Side-chain swaps in a nanobody against a bacterial cupin

The target is a putative cupin superfamily protein from Pseudomonadota. The site is a stretch of beta strands and neighbouring loops, where acidic side chains lie among aromatic and aliphatic ones.

Target sequence: MPTRLCRAAALTAALILTSTAYGEVIKPIKSSRAEIAGAIFSKPGVSVEHGPDGTSSTDAPVHTSADGAFQTGMYKSGPFREEIAASPGFPYEEFLYFVSGGVRLTSSDGSSMTVRAGESVTIPKGWSGVFETKGYTKIYVIYDAAAASRK

Starting nanobody sequence: QVQLVETGGGLVQPGGSLRLSCTASGFTFSTYSMYWVRQAPGKGLEWLSGISGSGSSTSYARSVKGRFTISRDNAKNTLYLQMNSLQPDDTAVYFCVKKLLASPPPGLFGYWGQGTQVTVSS

A model of the two together, with the target as the first chain:
């Protein structure tokens, strides 16, 4: 008797009919509390990059749509400062939720805000200004319409 | 304005080599990580390689490690991809991508060039 398959396959016939024989079933993807707390960065498929002054960053992607326009994941970074020039500005829409650390955002008119752990910010495409951090871990959602056009 | 222009694509026989170039303008090239990404017919985008602003740190996807070499010449504002031992599965449009430090670096996001076609066929 197949012990592990009994549970998944032995469900009612109606449940099995939608998920068998026709290719991969599309399923939701959960990030658990432990993963959000940092365990996601120890999984296979993370990317580590080292910056020019010894800082590092780690990307843990969760989902990328088939056209590449929609991406979710988690990302951690050491300190940096980046100026985003007005032409063309920030290249996509991004939602950021900070699990730890945070950022200071200074828009081109000189106005500024600080976004801390437990807070979120959405950066619209075309934003220009300065992105500064002493380091952070974030959950991100990115929409890049240009990625869909490249397909 | 950020501009990235890829050149060096073309038709090559299996086992052959090509060197791609990406000329960058509109930003301080030497301070930014740069990436190569490709899209094969009927497939999604695939990150291939990245290089730090100074050129001191490089990374490669498993599918190209040992065959492809990323490099940069900061005096010429140019990023390179040397592709050796090319196979038909390497047929794709190849894109140069400027890393955005403020967002994750997985190569799918940032400023993109227009791409250059590489076709590996006998």
């Amino acid at each position: 008797m197949p012990t592990r398959l009994c549970r998944a396959a032995a469900l009612t016939a109606a449940l099995i009919l939608t998920s068998t024989a026709y290719g991969e079933v599309i399923k939701p993807i959960k990030s658990s509390r432990a993963e959000i707390a940092g365990a996601i960065f120890s999984k296979p498929g993370v990317s580590v990059e080292h910056g020019p002054d010894g800082t590092s960053s780690t990307d843990a992607p969760v989902h990328t749509s088939a056209d590449g326009a929609f991406q979710t994941g988690m990302y951690k970074s050491g300190p940096f400062r980046e100026e985003i020039a007005a032409s063309p500005g920030f290249p996509y829409e991004e939602f950021l939720y900070f699990v730890s650390g945070g950022v200071r955002l200074t828009s081109s008119d000189g106005s500024s805000m600080t976004v801390r752990a437990g807070e979120s910010v959405t950066i619209p495409k075309g934003w220009s200004g300065v992105f500064e951090t002493k380091g952070y871990t974030k959950i991100y959602v990115i929409y890049d319409a240009a990625a869909a056009s490249r397909k | 304005q950020v501009q990235l222009v890829e050149t060096g694509g073309g038709l090559v026989q299996p086992g052959g080599s090509l060197r791609l170039s990406c000329t960058a303008s509109g930003f301080t090239f030497s301070t930014y990580s740069m990436y190569w990404v490709r899209q094969a017919p009927g497939k999604g985008l695939e990150w291939l390689s990245g290089i730090s602003g100074s050129g001191s740190s490089t990374s490669y996807a498993r599918s190209v490690k040992g065959r492809f070499t990323i490099s940069r010449d900061n005096a010429k504002n140019t990023l390179y991809l040397q592709m050796n031992s090319l196979q038909p599965d390497d047929t794709a449009v190849y894109f140069c991508v400027k890393k955005l430090l403020a967002s994750p670096p997985p190569g799918l996001f940032g400023y993109w060039g227009q791409g250059t076609q590489v076709t590996v066929s006998s």

Residues are numbered sequentially along each chain, not by an antibody scheme. Every structure and every effect on binding here is computed, and none has been measured.

The starting binder leans mostly on CDR3. Its Leu100 rests on target Phe90 and Pro91, its Leu101 on target Phe80 and Glu82, and its Phe109 on a patch around target Tyr92 and Ile142. Binder Ser33, Tyr35 and Lys99 converge on target Glu49. Each mutant is made from, and compared with, the best design so far, the incumbent.

Let's begin with Gly110 to Phe, in the binder's CDR3. It is predicted to leave binding about the same. The glycine only grazes target Pro91 and Tyr92, and the new ring finds no lasting partner. The pose shifts, giving binder Lys98 a salt bridge to target Glu82 but removing contacts with target Gln71, Phe90 and Lys151. Gains and losses may simply cancel, and the swap is not kept.

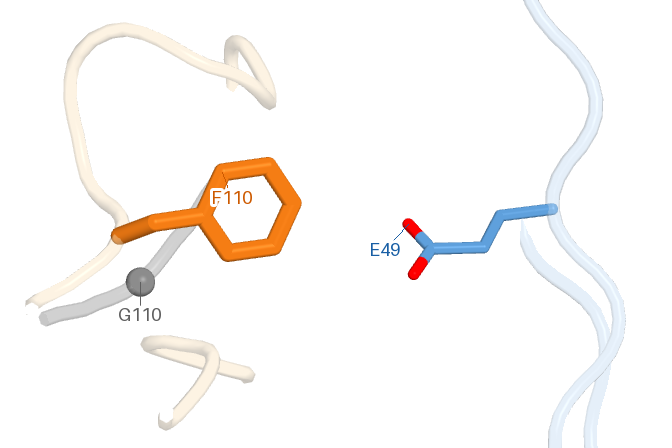
Gly110 to Phe with target Glu49, the old binder laid onto the new pose, with the old residue gray, the new one orange and the target blue. In every panel, a dashed line is a polar contact in that particular model; a bond that most other predictions lack is treated as absent in the text.

In the presence of Leu100 to Tyr, also in CDR3, predicted binding is diminished. The leucine sits against target Phe90 and Pro91, whereas the mutant cannot be placed reliably on the target. A bulkier ring with a polar tip may fit that nonpolar spot poorly, but there are no trustworthy new contacts to check this against.

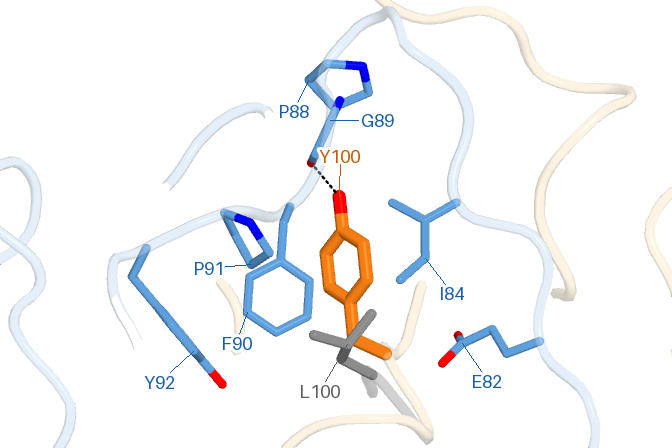
Leu100 to Tyr, with target Glu82, Ile84, Phe90 and Pro91.

With Ser33 to His in CDR1 and Leu100 to His in CDR3 introduced together, the computed affinity falls. The swaps replace a hydrogen-bond partner of target Glu49 and the side chain covering target Phe90 and Pro91. Again no dependable pose emerges, and the blame cannot be divided between the histidines.

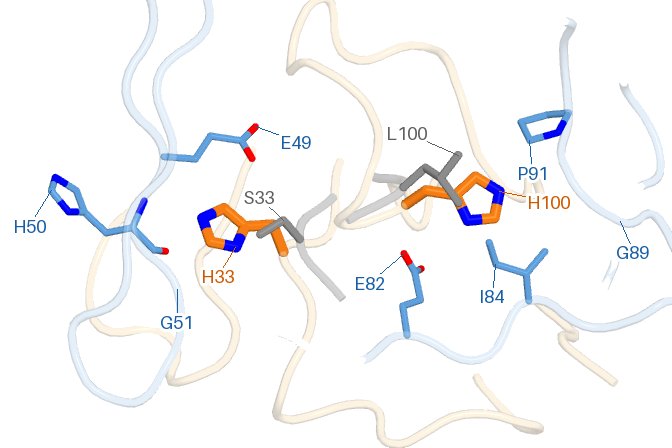
Ser33 to His and Leu100 to His, with target Glu49, Glu82, Ile84 and Pro91.

For modelled binding, the CDR3 pair Pro106 to Tyr and Phe109 to Met is roughly neutral. The proline lies on target Asp59, while the tyrosine lies on target Ser47, which binder Pro105 now reaches too. Methionine retains the phenylalanine's contacts with target Gln71, Tyr92, Ile142 and Asp144, suggesting that a flexible hydrophobic chain can stand in for the ring. The starting design remains the incumbent.

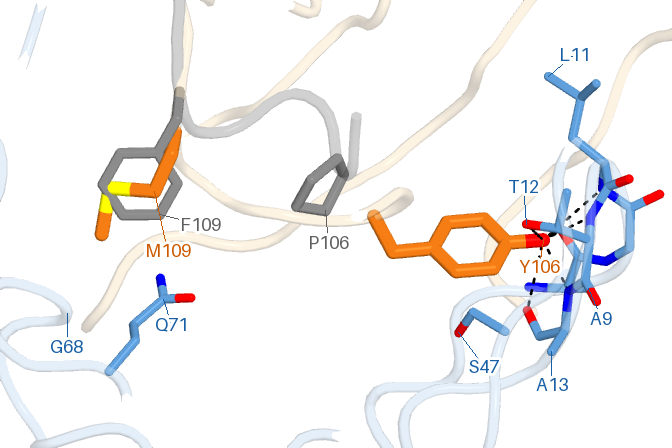
Pro106 to Tyr and Phe109 to Met, with target residues including Ser47, Gly68 and Gln71.

Now take Pro105 to His, in CDR3. It is predicted to help binding. Proline touches target Glu49, Asp59 and Tyr75, and histidine in this model touches only Asp59, so the contacts alone do not explain the gain. A side chain able to donate hydrogen bonds may suit this acidic stretch of strand, and removing a proline also frees the backbone. This mutant becomes the incumbent.

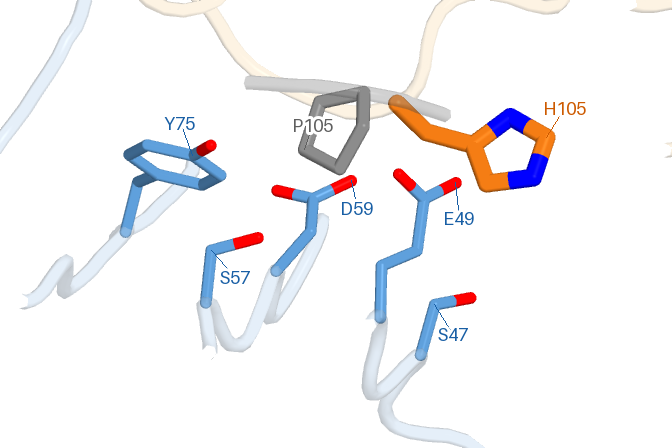
Pro105 to His, with target Ser47, Glu49, Ser57, Asp59 and Tyr75.

In the presence of the adjacent swap, Pro106 to Ser, modelled binding is enhanced. The incumbent's proline leans on target Glu49; serine instead hydrogen bonds to target Gln71. Binder Ser33 gains a hydrogen bond to target Glu49, and binder Leu45 and Leu100 reach target Ala147 and Ile84 respectively. There are losses too, including binder Lys99's salt bridge to target Glu49, so the benefit may come from the whole loop resettling. The incumbent now carries His105 and Ser106.

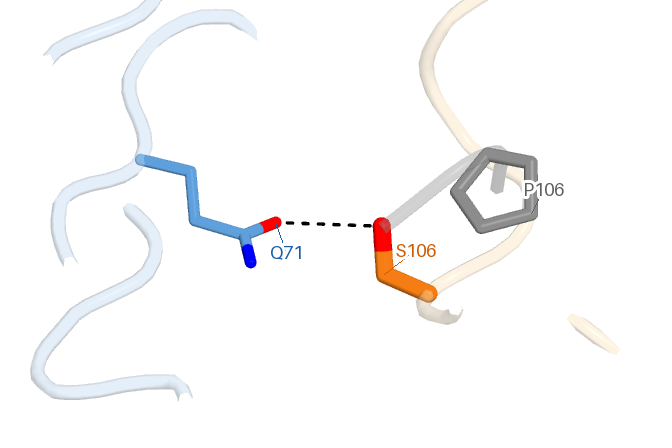
Pro106 to Ser with target Gln71, the old binder laid onto the new pose.

With Leu100 to Ile introduced, the predicted affinity falls sharply. By now the leucine spans target Glu82, Ile84, Phe90 and Pro91, of which isoleucine keeps only Pro91. Binder Tyr32 and Ser33 also lose their hydrogen bonds to target Glu82 and Glu49. Since the two side chains are isomers, shape is the likely cause: branching next to the backbone seems to keep isoleucine from filling the same space.

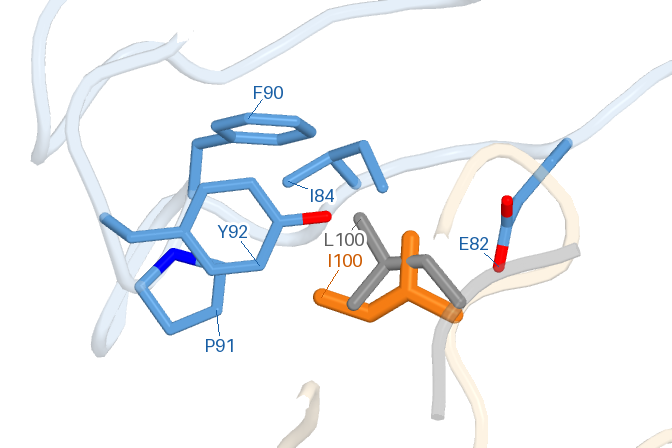
Leu100 to Ile, with target Glu82, Ile84, Phe90, Pro91 and Tyr92.

For binding to the target, Ser52 to Tyr in CDR2 is computed to be detrimental. Serine just brushes target His50. Tyrosine lies against target Glu49 and His50 and hydrogen bonds to the latter's backbone, while binder Thr31 picks up target Pro52. These added contacts do not account for the result, and the serine stays.

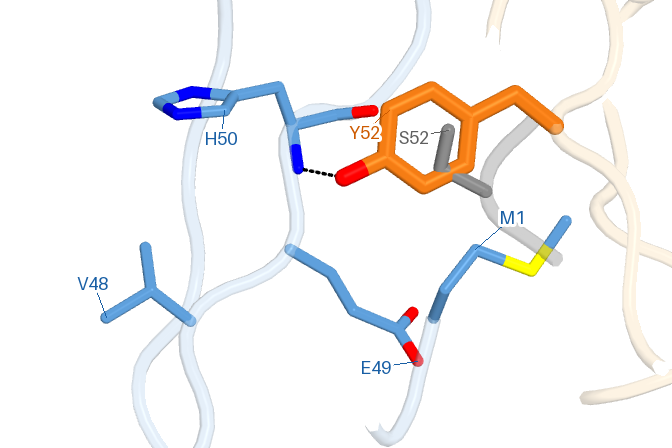
Ser52 to Tyr, with target Val48, Glu49 and His50.

Let's talk about Leu101 to Arg, in CDR3. It is expected to hurt binding. Arginine preserves the packing on target Phe80 and Glu82 and the backbone hydrogen bonds to target Tyr75 and Glu82, and adds a salt bridge to target Asp53 and a hydrogen bond to target Thr55. However, the pose shifts and binder Phe109 leaves target Ala69. Perhaps the new polar contacts fail to repay the cost of stripping water from the charges.

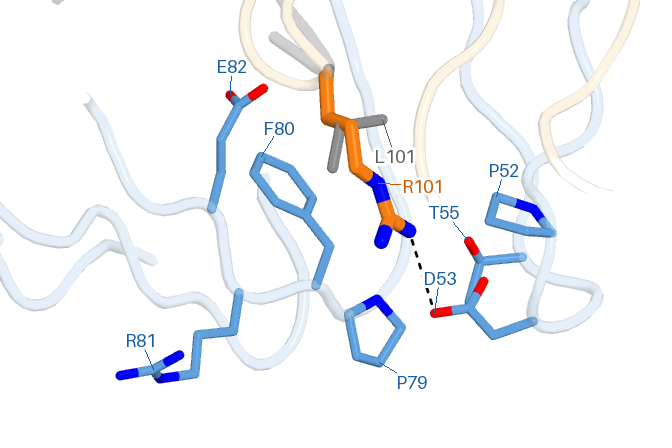
Leu101 to Arg, with target Asp53, Thr55, Phe80 and Glu82.

When Leu101 to Arg is accompanied by Tyr111 to Val, at the end of CDR3, predicted binding is also diminished. Arginine again reaches target Asp53 and Thr55. The tyrosine lies across target Pro88 and Pro91 and hydrogen bonds to the backbone of target Gly89, whereas the short valine keeps only Pro88. That looks costly, but arginine alone already falls behind the incumbent, so valine's share is uncertain.

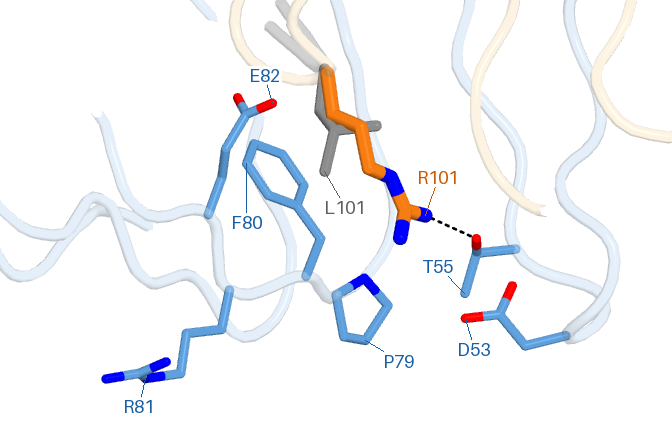
Leu101 to Arg in the double mutant, with target Asp53, Thr55, Phe80 and Glu82.

With Leu101 to Asp and His105 to Lys introduced in CDR3, the modelled affinity drops a long way. Aspartate still touches target Phe80 and Glu82, but loses the backbone bond to target Tyr75 and puts a negative charge beside that glutamate. The incumbent's His105 is well nested in the strands, hydrogen bonding to target Ser47 and Ser57 and, through its backbone, to target Asp59. Lysine only skims this surface, so positive charge seems no substitute for the ring's fit. Either swap could be responsible, or both.

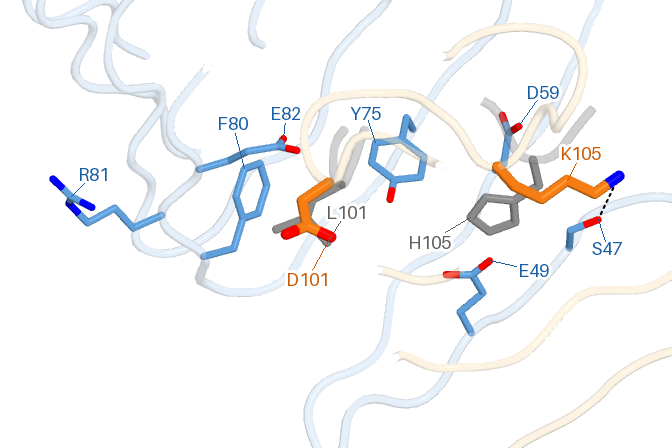
Leu101 to Asp and His105 to Lys, with target Ser47, Asp59, Tyr75, Phe80 and Glu82.

For predicted binding, Tyr32 to Val in CDR1 is strongly detrimental. Tyrosine both rests against target Glu82 and hydrogen bonds to it. Valine has neither the reach nor the hydroxyl, and makes only glancing contact with target Pro52. The pose shifts, and despite new backbone hydrogen bonds, binder Ser33, Gln39 and Leu45 lose contacts. The tyrosine probably helps set the orientation of the whole nanobody.

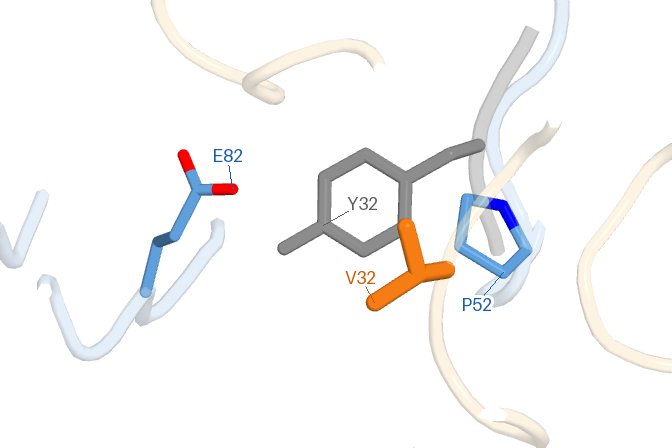
Tyr32 to Val, with target Pro52 and Glu82.

Consider the neighbouring CDR1 swap, Thr31 to Val. It makes little difference to computed binding. Both side chains, which are nearly the same shape, sit at the edge of contact with target Pro52. The hydroxyl apparently contributes little here, and the incumbent keeps its threonine.

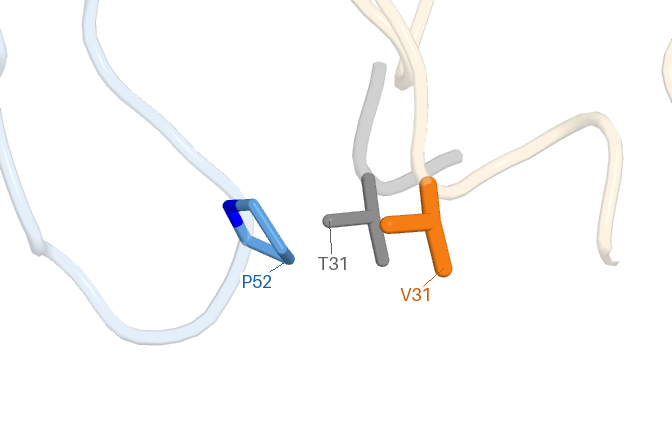
Thr31 to Val, with target Pro52.

In the presence of Phe109 to Gly, in CDR3, binding appears weaker in the model. The ring covers target Ala69, Gln71, Tyr92, Ile142 and Asp144, while glycine scarcely reaches Tyr92 and Asp144. Binder Ser106 also loses its hydrogen bond to target Gln71. Taken with the earlier methionine, this suggests that the patch needs hydrophobic bulk, though not necessarily an aromatic ring.

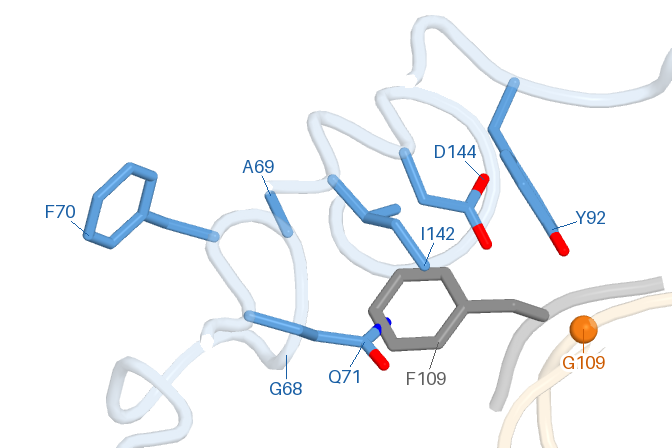
Phe109 to Gly, with target Ala69, Gln71, Tyr92, Ile142 and Asp144.

With Ser33 to Lys introduced in CDR1, the expected affinity falls. Lysine turns the serine's hydrogen bond to target Glu49 into a salt bridge, but binder Tyr35 loses its own bond to that glutamate. Binder Lys99 and Leu45 also give up contacts with target Tyr75 and Ala147. The long side chain may crowd a polar network into which serine fits easily.

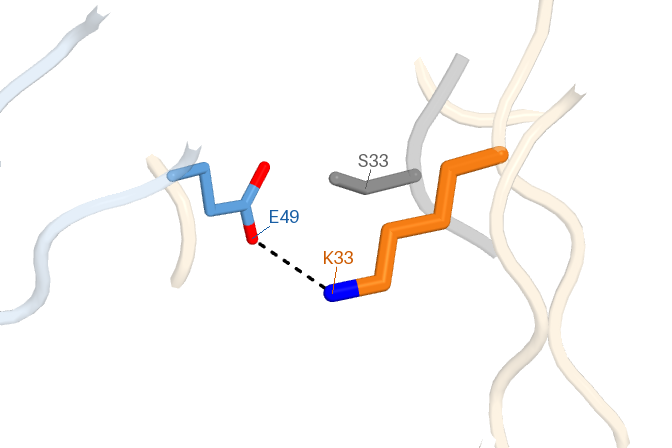
Ser33 to Lys, with target Glu49.

For computed binding, Leu100 to Tyr, now made alongside the incumbent's His105 and Ser106, is severely detrimental. Tyrosine holds on to target Glu82, Ile84 and Pro91 but loses Phe90, and the pose moves. Binder Tyr32 no longer packs against target Glu82, and binder Ser106 lets go of target Gln71. The ring apparently cannot be accommodated without disturbing the surrounding interface.

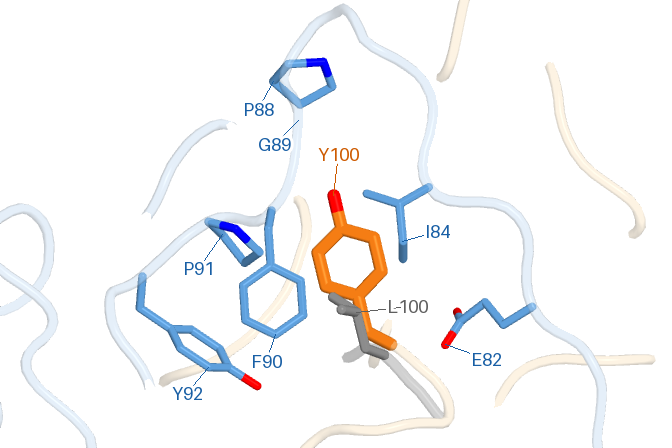
Leu100 to Tyr, with target Glu82, Ile84 and the stretch from Pro88 to Tyr92.

Now take Leu101 to Arg together with Leu108 to Gly, both in CDR3. The pair is predicted to help binding, and becomes the incumbent. Arginine keeps the leucine's contacts with target Tyr75, Phe80 and Glu82, this time without the salt bridge to target Asp53. Binder Leu108 only brushes target Thr64, Gly68 and Asp144, and glycine makes no lasting contact. Elsewhere, binder Thr31 gains target Pro52, binder Gln39 trades target Lys151 for the backbone of Ala147, and binder Tyr35 and Lys99 lose hydrogen bonds. Since arginine alone is unfavourable, the glycine seems to make the difference, perhaps by relaxing the loop, though it is never tested without the arginine.

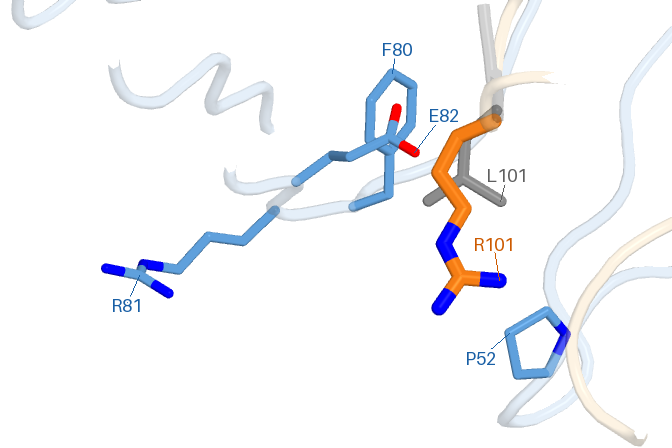
Leu101 to Arg in the mutant that also carries Leu108 to Gly, with target Pro52, Phe80, Arg81 and Glu82.

That mutant is the best design overall. It carries Leu101 to Arg, Pro105 to His, Pro106 to Ser and Leu108 to Gly, and is predicted to bind far better than the start, with a confidently modelled interface.

Final nanobody sequence: QVQLVETGGGLVQPGGSLRLSCTASGFTFSTYSMYWVRQAPGKGLEWLSGISGSGSSTSYARSVKGRFTISRDNAKNTLYLQMNSLQPDDTAVYFCVKKLRASPHSGGFGYWGQGTQVTVSS

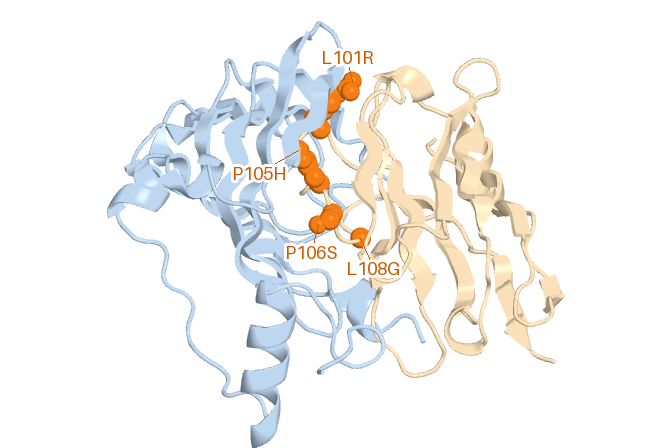
The whole final complex, with the target pale blue, the binder pale orange and the side chains that differ from the start as orange spheres.

The predictions favour a binder whose CDR3 fits the target's nonpolar patches closely. Binder position 100 prefers leucine against target Ile84, Phe90 and Pro91, and position 109 wants a large hydrophobic side chain over target Tyr92 and Ile142. Binder position 101 packs against target Phe80 and Glu82 while its backbone makes hydrogen bonds; leucine serves, and arginine comes out ahead only with glycine at 108. The best design also retains Tyr111 across target Pro88 and Pro91.

On the polar surface, the models favour well-placed hydrogen bonds: binder Tyr32 to target Glu82, a small Ser33 to target Glu49, and His105 to target Ser47 and Ser57. Histidine and serine are preferred to prolines at binder positions 105 and 106, the serine possibly for loop shape, since its bond to target Gln71 is not among the final contacts. Binder position 31 tolerates a like-sized swap.

The predictions argue against isoleucine or tyrosine at binder position 100, cutting down binder Tyr32 or Phe109, tyrosine at binder position 52 and, probably, an acid beside target Glu82. An added salt bridge or extra contact is not enough to improve predicted binding at this site, where preserving the fit of the neighbouring residues seems to matter more.